The binder covers a surface of NapD, a chaperone from Rhodobacterales, that is built almost entirely from β-strands. Small and aliphatic residues lie there among histidines, threonines, a tyrosine and a few charged side chains.

The target sequence, possibly one domain of the protein, is: MNICGCLIHVAPDQAEAAAQSMRGTPGVEVHAQAEDGRFVVVVEDTSDRLASEIIMDLHQIPGVISLTLTYHHFEDLAESTPHPDALSQTTSRRLTL

The starting design is a minibinder of 74 residues: SNHFAFYVDYPKAGRTPEGMLRYLIRMAKQVDDREVLEHGLAFVELLARDYADDPELRPLIEEALRAYREKLAQ

In silico complex, binder last:
Amino acid sequence: MNICGCLIHVAPDQAEAAAQSMRGTPGVEVHAQAEDGRFVVVVEDTSDRLASEIIMDLHQIPGVISLTLTYHHFEDLAESTPHPDALSQTTSRRLTL
Amino acid sequence: SNHFAFYVDYPKAGRTPEGMLRYLIRMAKQVDDREVLEHGLAFVELLARDYADDPELRPLIEEALRAYREKLAQ
């Protein structure tokens, strides 16, 4: 499963319409929005679409000036198994970029 | 590597503000490319604005900002 952190810059006069489009897009979560039209979003795979495909759609939202992929994390399905409250379990692995 | 610590870091990595900050802190320690570091700093600065009042995230935000700023000053 792909998880992508993106910095998106939208023209400020189109930022609210773009924000609505982003929030309405499956696999996209908006985590920050500045008045200058910059957004922090997370994009992850859905059942039907890869995060890379979703990112291409975001790039086409009216007013998007740029989209920068800040990080890309690939999560193995075995590592995504059904205890979502990670604070109650003591499991980890070492990451190397 | 120690694989038995697997779920504490990975289910949260990149999805929640805490996971984003922890991932970005690791990235700052491992990456030397200045353009990548500058984009990472911009990302952290935007999170810092939106989560400034969260006392659980504040220490991670401060750690992340310090990590990127120190590395970019080298």
């Amino acid at each position: 499963m792909n998880i992508c952190g993106c910095l998106i810059h939208v023209a400020p006069d189109q930022a609210e319409a773009a924000a609505q489009s982003m929030r309405g897009t499956p696999g996209v979560e908006v985590h920050a929005q500045a008045e200058d039209g910059r957004f922090v979003v997370v994009v992850e795979d859905t059942s039907d679409r890869l995060a890379s495909e979703i990112i291409m759609d975001l790039h086409q939202i009216p007013g998007v000036i740029s989209l920068t992929l800040t990080y890309h994390h690939f999560e193995d399905l075995a590592e995504s198994t059904p205890h979502p409250d990670a604070l109650s379990q003591t499991t980890s692995r070492r990451l190397t970029l | 590597s120690n694989h038995f610590a697997f779920y504490v870091d990975y289910p949260k990595a990149g999805r929640t503000p805490e996971g984003m900050l922890r991932y970005l802190i690791r990235m700052a320690k491992q990456v030397d490319d200045r353009e990548v570091l500058e984009h990472g700093l911009a990302f952290v600065e935007l999170l810092a604005r939106d989560y400034a009042d969260d006392p659980e995230l504040r220490p991670l935000i401060e750690e992340a900002l310090r990590a990127y700023r120190e590395k970019l000053a080298q």

All structures and outcomes below come from computational modelling, and however plausible, these predictions have not been checked by experiment. Each trial mutates the best design so far, called the parent, and its mutations are carried forward only if the variant comes out ahead.

## Trial 1: H39Y/L46V

H39Y/L46V enlarges one side chain and shortens another in the binder's third helix. The starting design cannot be placed reliably on NapD, so neither original residue has assignable contacts. The predicted effect is negative. The variant also lacks a dependable placement, leaving no contacts to explain the result.

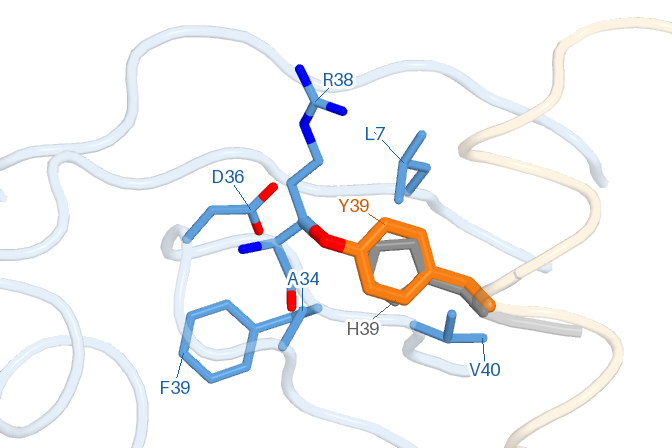
H39Y, with the old side chain in gray, the new one in orange and target residues, including L7, R38 and V40, in blue. Dashes in these pictures mark polar contacts in a single prediction; a bond that most other predictions lack is treated as absent in the text.

## Trial 2: R15M

R15M removes a positive charge from the first helix, at a position whose partners are likewise undefined. The variant is predicted to bind worse. Its position on the target stays uncertain, and so does the cause.

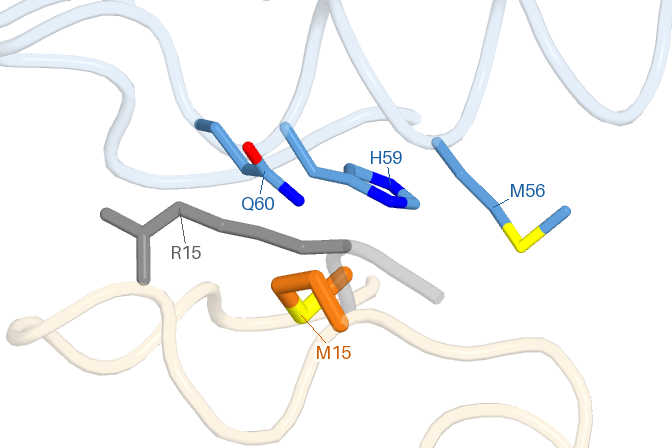
R15M beside target residues M56, H59 and Q60.

## Trial 3: F43T

In the third helix, F43T exchanges an aromatic ring, with no contacts yet assignable, for a small polar group. The variant comes out behind in the prediction and still has no settled binding mode. Lost hydrophobic surface or threonine's low helix propensity could be responsible.

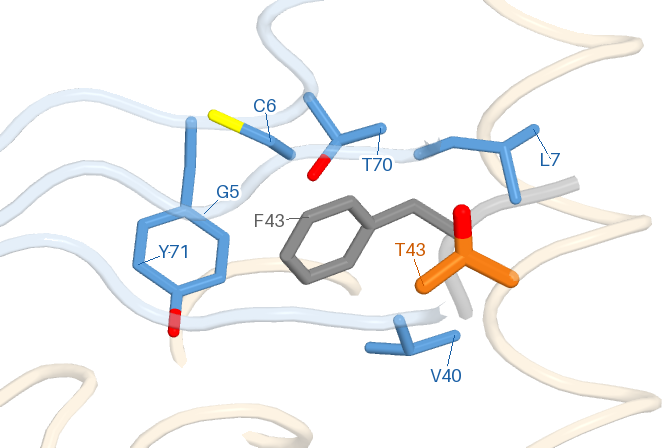
F43T with target residues G5, C6, V40 and Y71.

## Trial 4: D50A

D50A trims an aspartate in the third helix of the still unplaced binder to a methyl side chain. The predicted effect is strongly positive, and the variant becomes the parent. The binder now adopts a credible pose, with A50 resting against target A32. A carboxylate would probably be costly to strip of water at this nonpolar spot, whereas alanine permits close approach and also favors the helix.

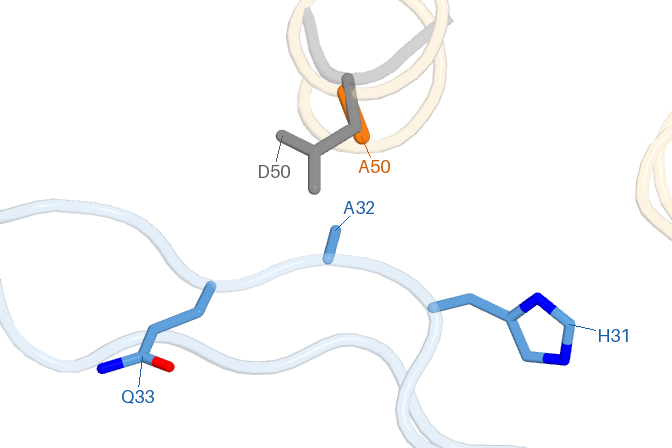
D50A next to target residues H31, A32 and Q33.

## Trial 5: Y7Q/G14L/R26E/H39N

Y7Q/G14L/R26E/H39N spans a loop and all three helices. In the parent, the G14 backbone hydrogen-bonds to target Y71 and H39 lies against target T68, while Y7 and R26 have no lasting partners. The variant is predicted to bind better, and all four mutations are kept.

L14 packs among target I3, Y71 and H73, and N39 retains T68 while adding a hydrogen bond to target T70. Q7 and E26 stay unengaged. As the pose shifts, the R15 backbone gains a hydrogen bond to target H31, P17 loses its packing there, and Y23 loses its bond to the backbone of target H72. The new packing and polar bonds plausibly help, but no single mutation can be credited.

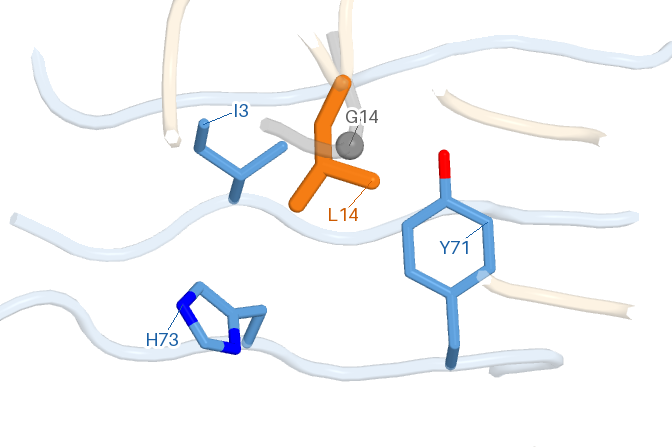
G14L among target residues I3, Y71 and H73.

## Trial 6: L46D

L46D puts a charge in place of a third-helix leucine that lies against target R38 and V40. The variant falls far behind in the prediction and can no longer be placed reliably. Although aspartate might seem a natural partner for arginine, the site appears to need nonpolar packing, perhaps against the valine and the arginine's aliphatic stem.

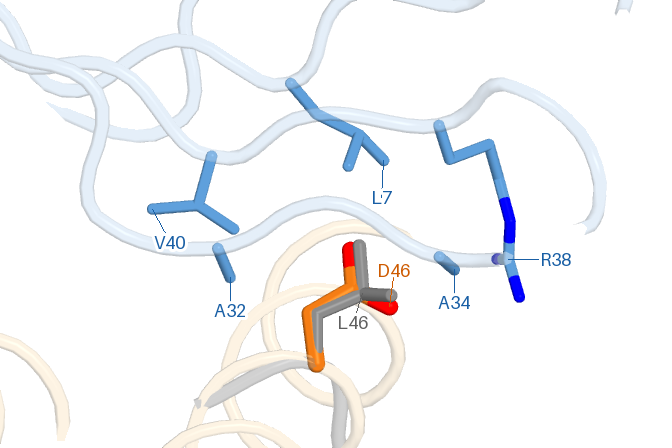
L46D near target residues A34, R38 and V40.

## Trial 7: L24G/M27H

L24G/M27H alters two second-helix residues that only graze target T70 and Y71. The predicted effect is strongly negative. Neither replacement holds a contact, the binder shifts, and N39 loses its hydrogen bond to target T70. Glycine may destabilize the helix, but this trial cannot separate the two mutations.

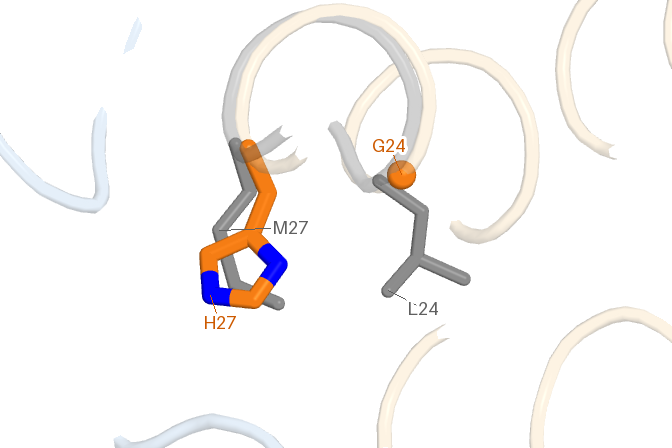
L24G/M27H, with no target residue near enough to be drawn.

## Trial 8: M20Y

M20Y introduces a phenol ring in the second helix, where methionine fits against target H31 and V42. Predicted binding is much worse, and no dependable pose remains. The rigid ring may not fit the space that a flexible methionine fills, or the hydroxyl may be poorly accommodated.

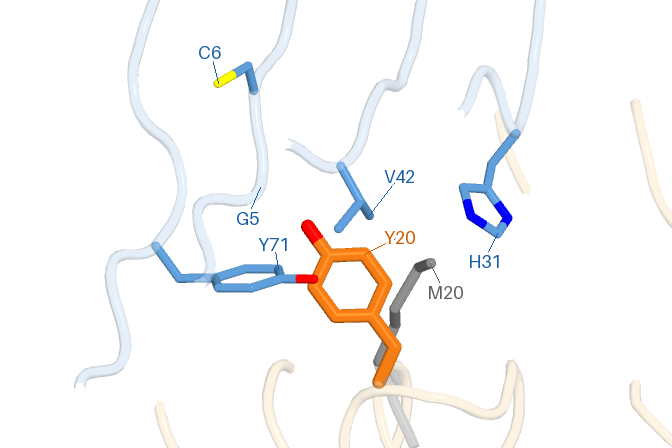
M20Y with target residues H31, V42 and Y71.

## Trial 9: M20F

M20F replaces the same methionine, on target H31 and V42, with a ring that has no hydroxyl. This variant too comes out far behind in the prediction, without a reliable placement. The shared result points to aromatic bulk or shape as the likely problem.

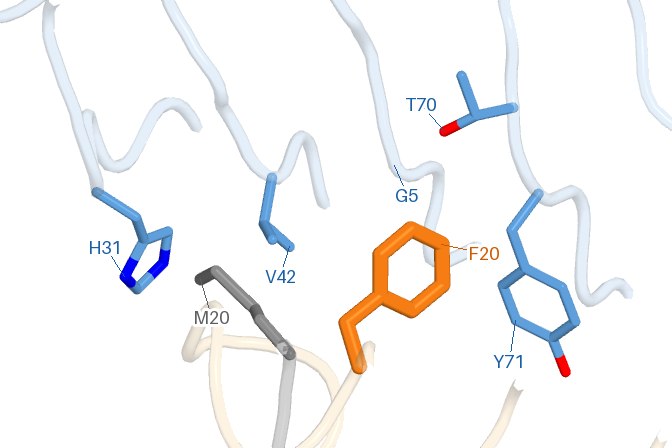
M20F with target residues H31, V42 and Y71.

## Trial 10: G40L

G40L adds a side chain where the third helix just brushes target T70. The variant is predicted to bind much worse. L40 does pack against T70, but the neighboring N39 loses its hydrogen bond to that residue. The added bulk probably obstructs a close approach that glycine allows, so a new contact need not be a gain.

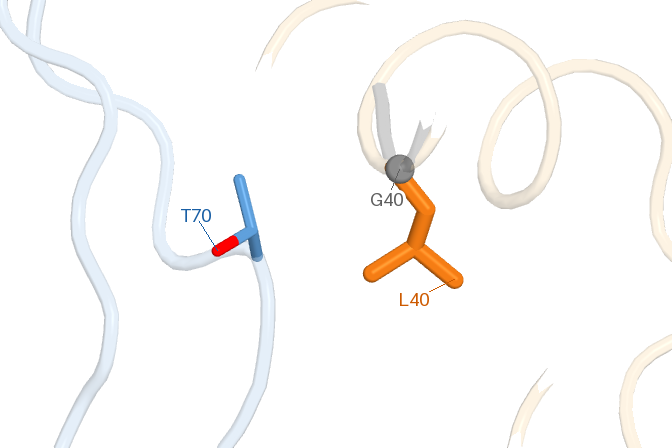
G40L beside target residue T70.

## Trial 11: L24G

L24G, now alone, removes the leucine that lightly touches target T70 and Y71. The predicted effect is large and negative. G24 has no steady partner, and N39 loses both its packing on target T68 and its bond to T70. This mutation would thus suffice to explain trial 7. L24 probably supports the binder's own fold, positioning other residues for the interface.

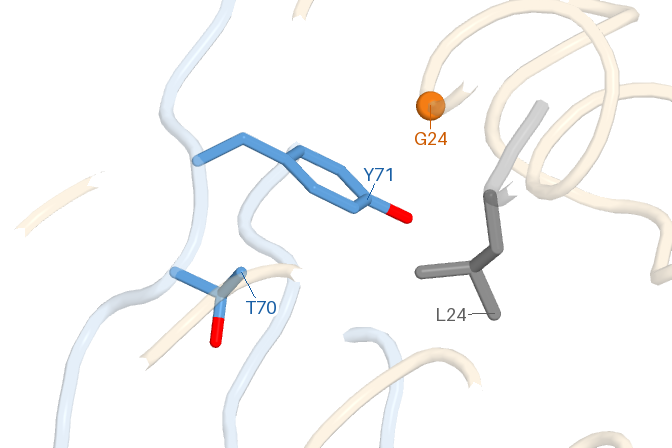
L24G near target residues T70 and Y71.

## Trial 12: D53G/D54E

D53G/D54E changes two binder loop aspartates, neither in sustained contact with NapD. The variant comes out ahead in the prediction and becomes the parent. The pose shifts, but the new residues also lack target partners, so contacts do not explain the gain.

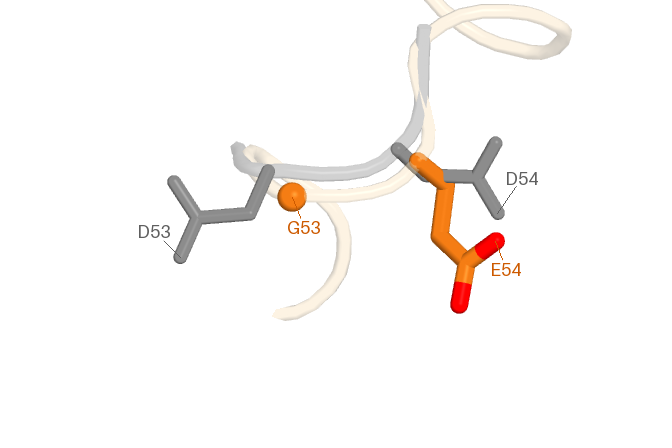
D53G/D54E, with no target residue within drawing range.

## Trial 13: M27H

M27H, by itself, replaces a second-helix methionine that now skims only target T70. The prediction is essentially unchanged, and the parent is retained. Histidine touches T70 just as lightly, while a shift in pose brings binder Y10 against target H73. Methionine seems dispensable here.

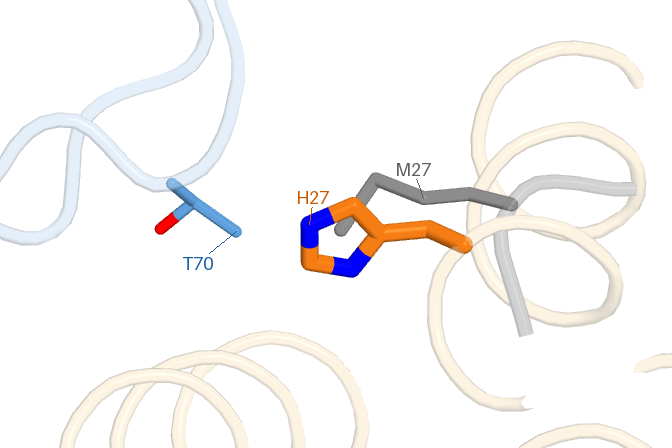
M27H next to target residue T70.

## Trial 14: M27F

M27F places a larger, hydrophobic ring at the same marginal contact with target T70. The variant is predicted to bind worse. The binder moves, yet phenylalanine engages T70 no more closely, suggesting that its bulk finds no useful packing.

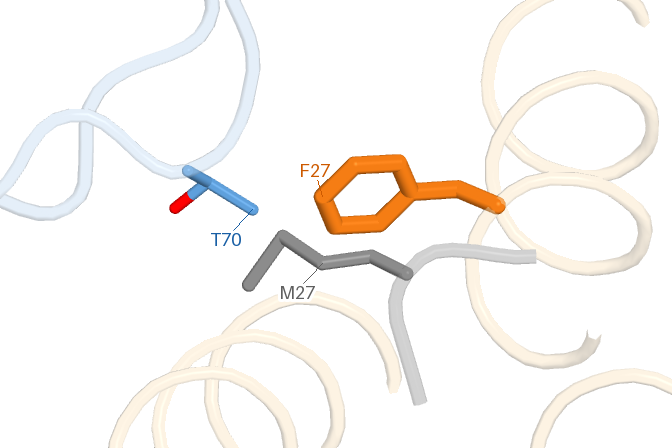
M27F next to target residue T70.

## Trial 15: V8P/M27K

V8P/M27K replaces a loop valine without steady target contacts and, again, the methionine at the edge of target T70. The predicted effect is positive, and both mutations are carried forward. K27 hydrogen-bonds to the T70 backbone, while P8 remains unengaged. Lysine's long, flexible donor may reach a carbonyl that histidine does not and that methionine and phenylalanine cannot bond to. Stiffening of the loop by proline could also contribute.

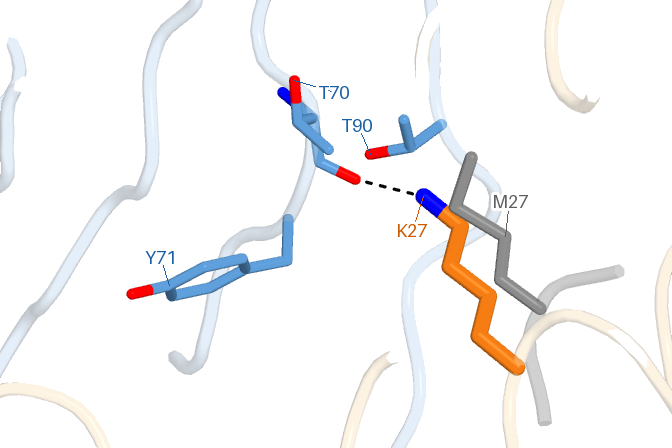
M27K with target residues T70, Y71 and T90.

## Trial 16: K12E

K12E reverses the charge of a first-helix residue that has no persistent target partner. Predicted binding improves, making this variant the parent. E12 settles against target M1 and P11 against target H73, although the R15 backbone loses its bond to target H31. The gain may reflect better seating of the first helix, since E12 itself forms no salt bridge with the target.

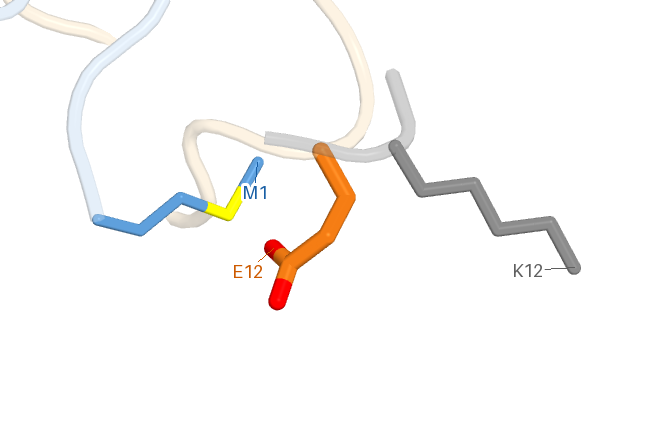
K12E beside target residue M1.

## Trial 17: L46E/R49G

L46E/R49G affects the third helix, where L46 covers target A34, R38 and V40, and R49 grazes A34. The variant comes out far behind in the prediction, with no trustworthy pose. The resemblance to L46D suggests that an acid is again unsuited to this patch, though glycine may also weaken the helix.

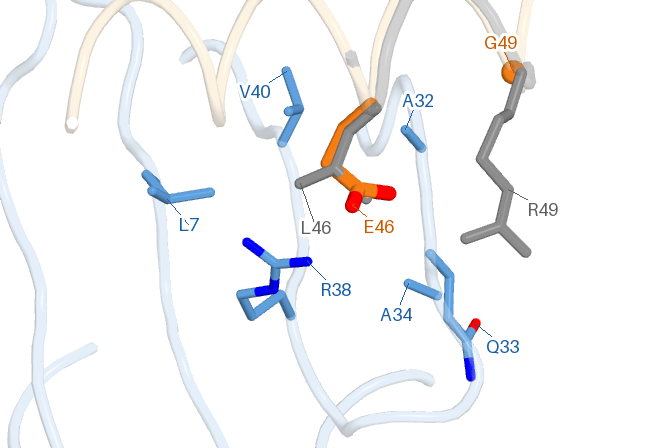
L46E/R49G near target residues A34, R38 and V40.

## Trial 18: F4M/A5S/R15T/P17S

Of the residues changed by F4M/A5S/R15T/P17S, R15 packs against target E44 and forms a salt bridge with it. P17, in the second helix, brushes target H31, and the loop residues F4 and A5 have no stable contacts. The predicted effect is strongly negative. T15 lies against target I3 instead of E44, while the other positions engage as little as before. Loss of the salt bridge is a likely cause, but it is not isolated from the other changes.

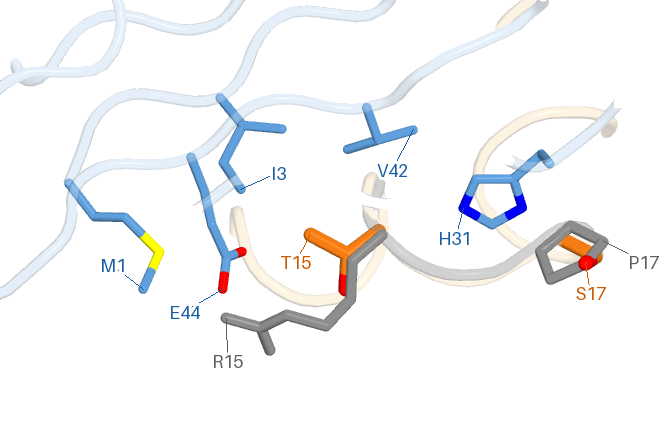
R15T/P17S with target residues I3, H31 and E44.

## Trial 19: M20I/F43M

M20I/F43M reshapes two hydrophobic residues. M20 contacts target H31, V42 and Y71, and F43 spans target G5, C6, V40, T70 and Y71. The variant is predicted to bind far worse. I20 no longer reaches V42, and M43 gives up G5 and Y71 while picking up target L7. The pose shifts, restoring the R15 backbone bond to target H31 but breaking the N39 bond to T70. Both replacements are nonpolar, so shape appears to matter, although their separate effects are unknown.

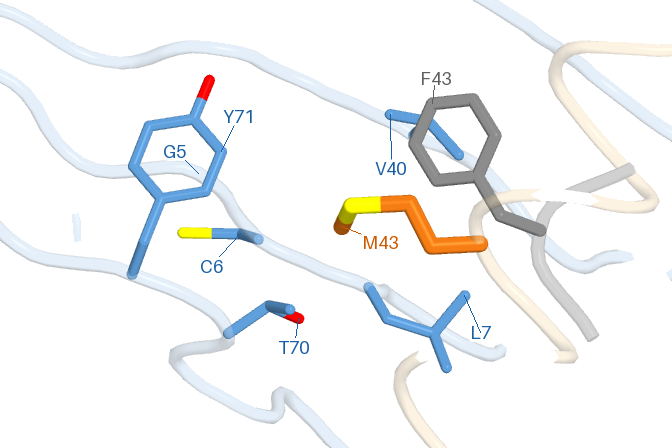
F43M among target residues G5, C6, L7, V40, T70 and Y71.

## The resulting design and its interface

The best design overall is the variant from trial 16, which combines Y7Q/V8P/K12E/G14L/R26E/M27K/H39N/D50A/D53G/D54E. It is predicted to bind far better than the starting design, and its interface is modelled with confidence.

Its sequence is: SNHFAFQPDYPEALRTPEGMLRYLIEKAKQVDDREVLENGLAFVELLARAYAGEPELRPLIEEALRAYREKLAQ

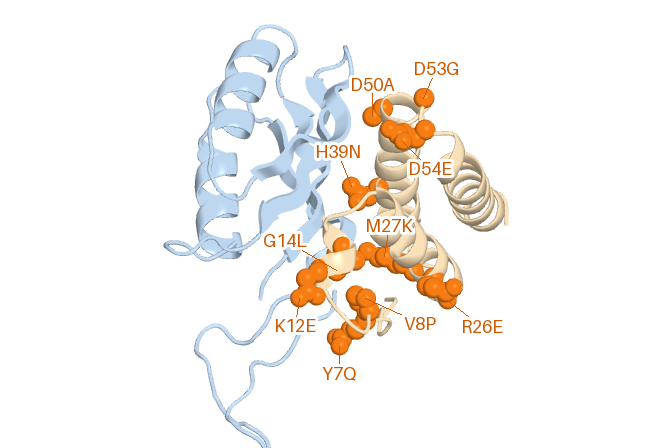
The whole final complex, with the target in pale blue, the binder in pale orange and side chains that differ from the start as orange spheres.

The predictions favor a binder that lays closely fitted nonpolar side chains across the NapD strands. These are a flexible methionine at position 20 against target H31, V42 and Y71, a phenylalanine at 43 over target G5, C6 and their neighbors, a leucine at 46 on target A34, R38 and V40, and a small alanine at 50 against target A32. L14, introduced alongside other mutations, extends this surface to target I3 and Y71.

Around that center, the favored design pairs R15 with target E44, N39 with target T70 and K27 with the T70 backbone, while E12 rests on target M1. Of these, only the glutamate was gained through a single mutation, although the N39 bond is lost in several of the poorest variants. Binder Q7, P11, Y23, L47 and Y51 also contact the target in the model, but none was varied alone.

The predictions argue against acidic residues at binder positions 46 and 50, aromatic rings at 20, phenylalanine at 27 and bulk at 40. They also disfavor glycine at 24, where a leucine that hardly meets the target appears to hold the interface in place.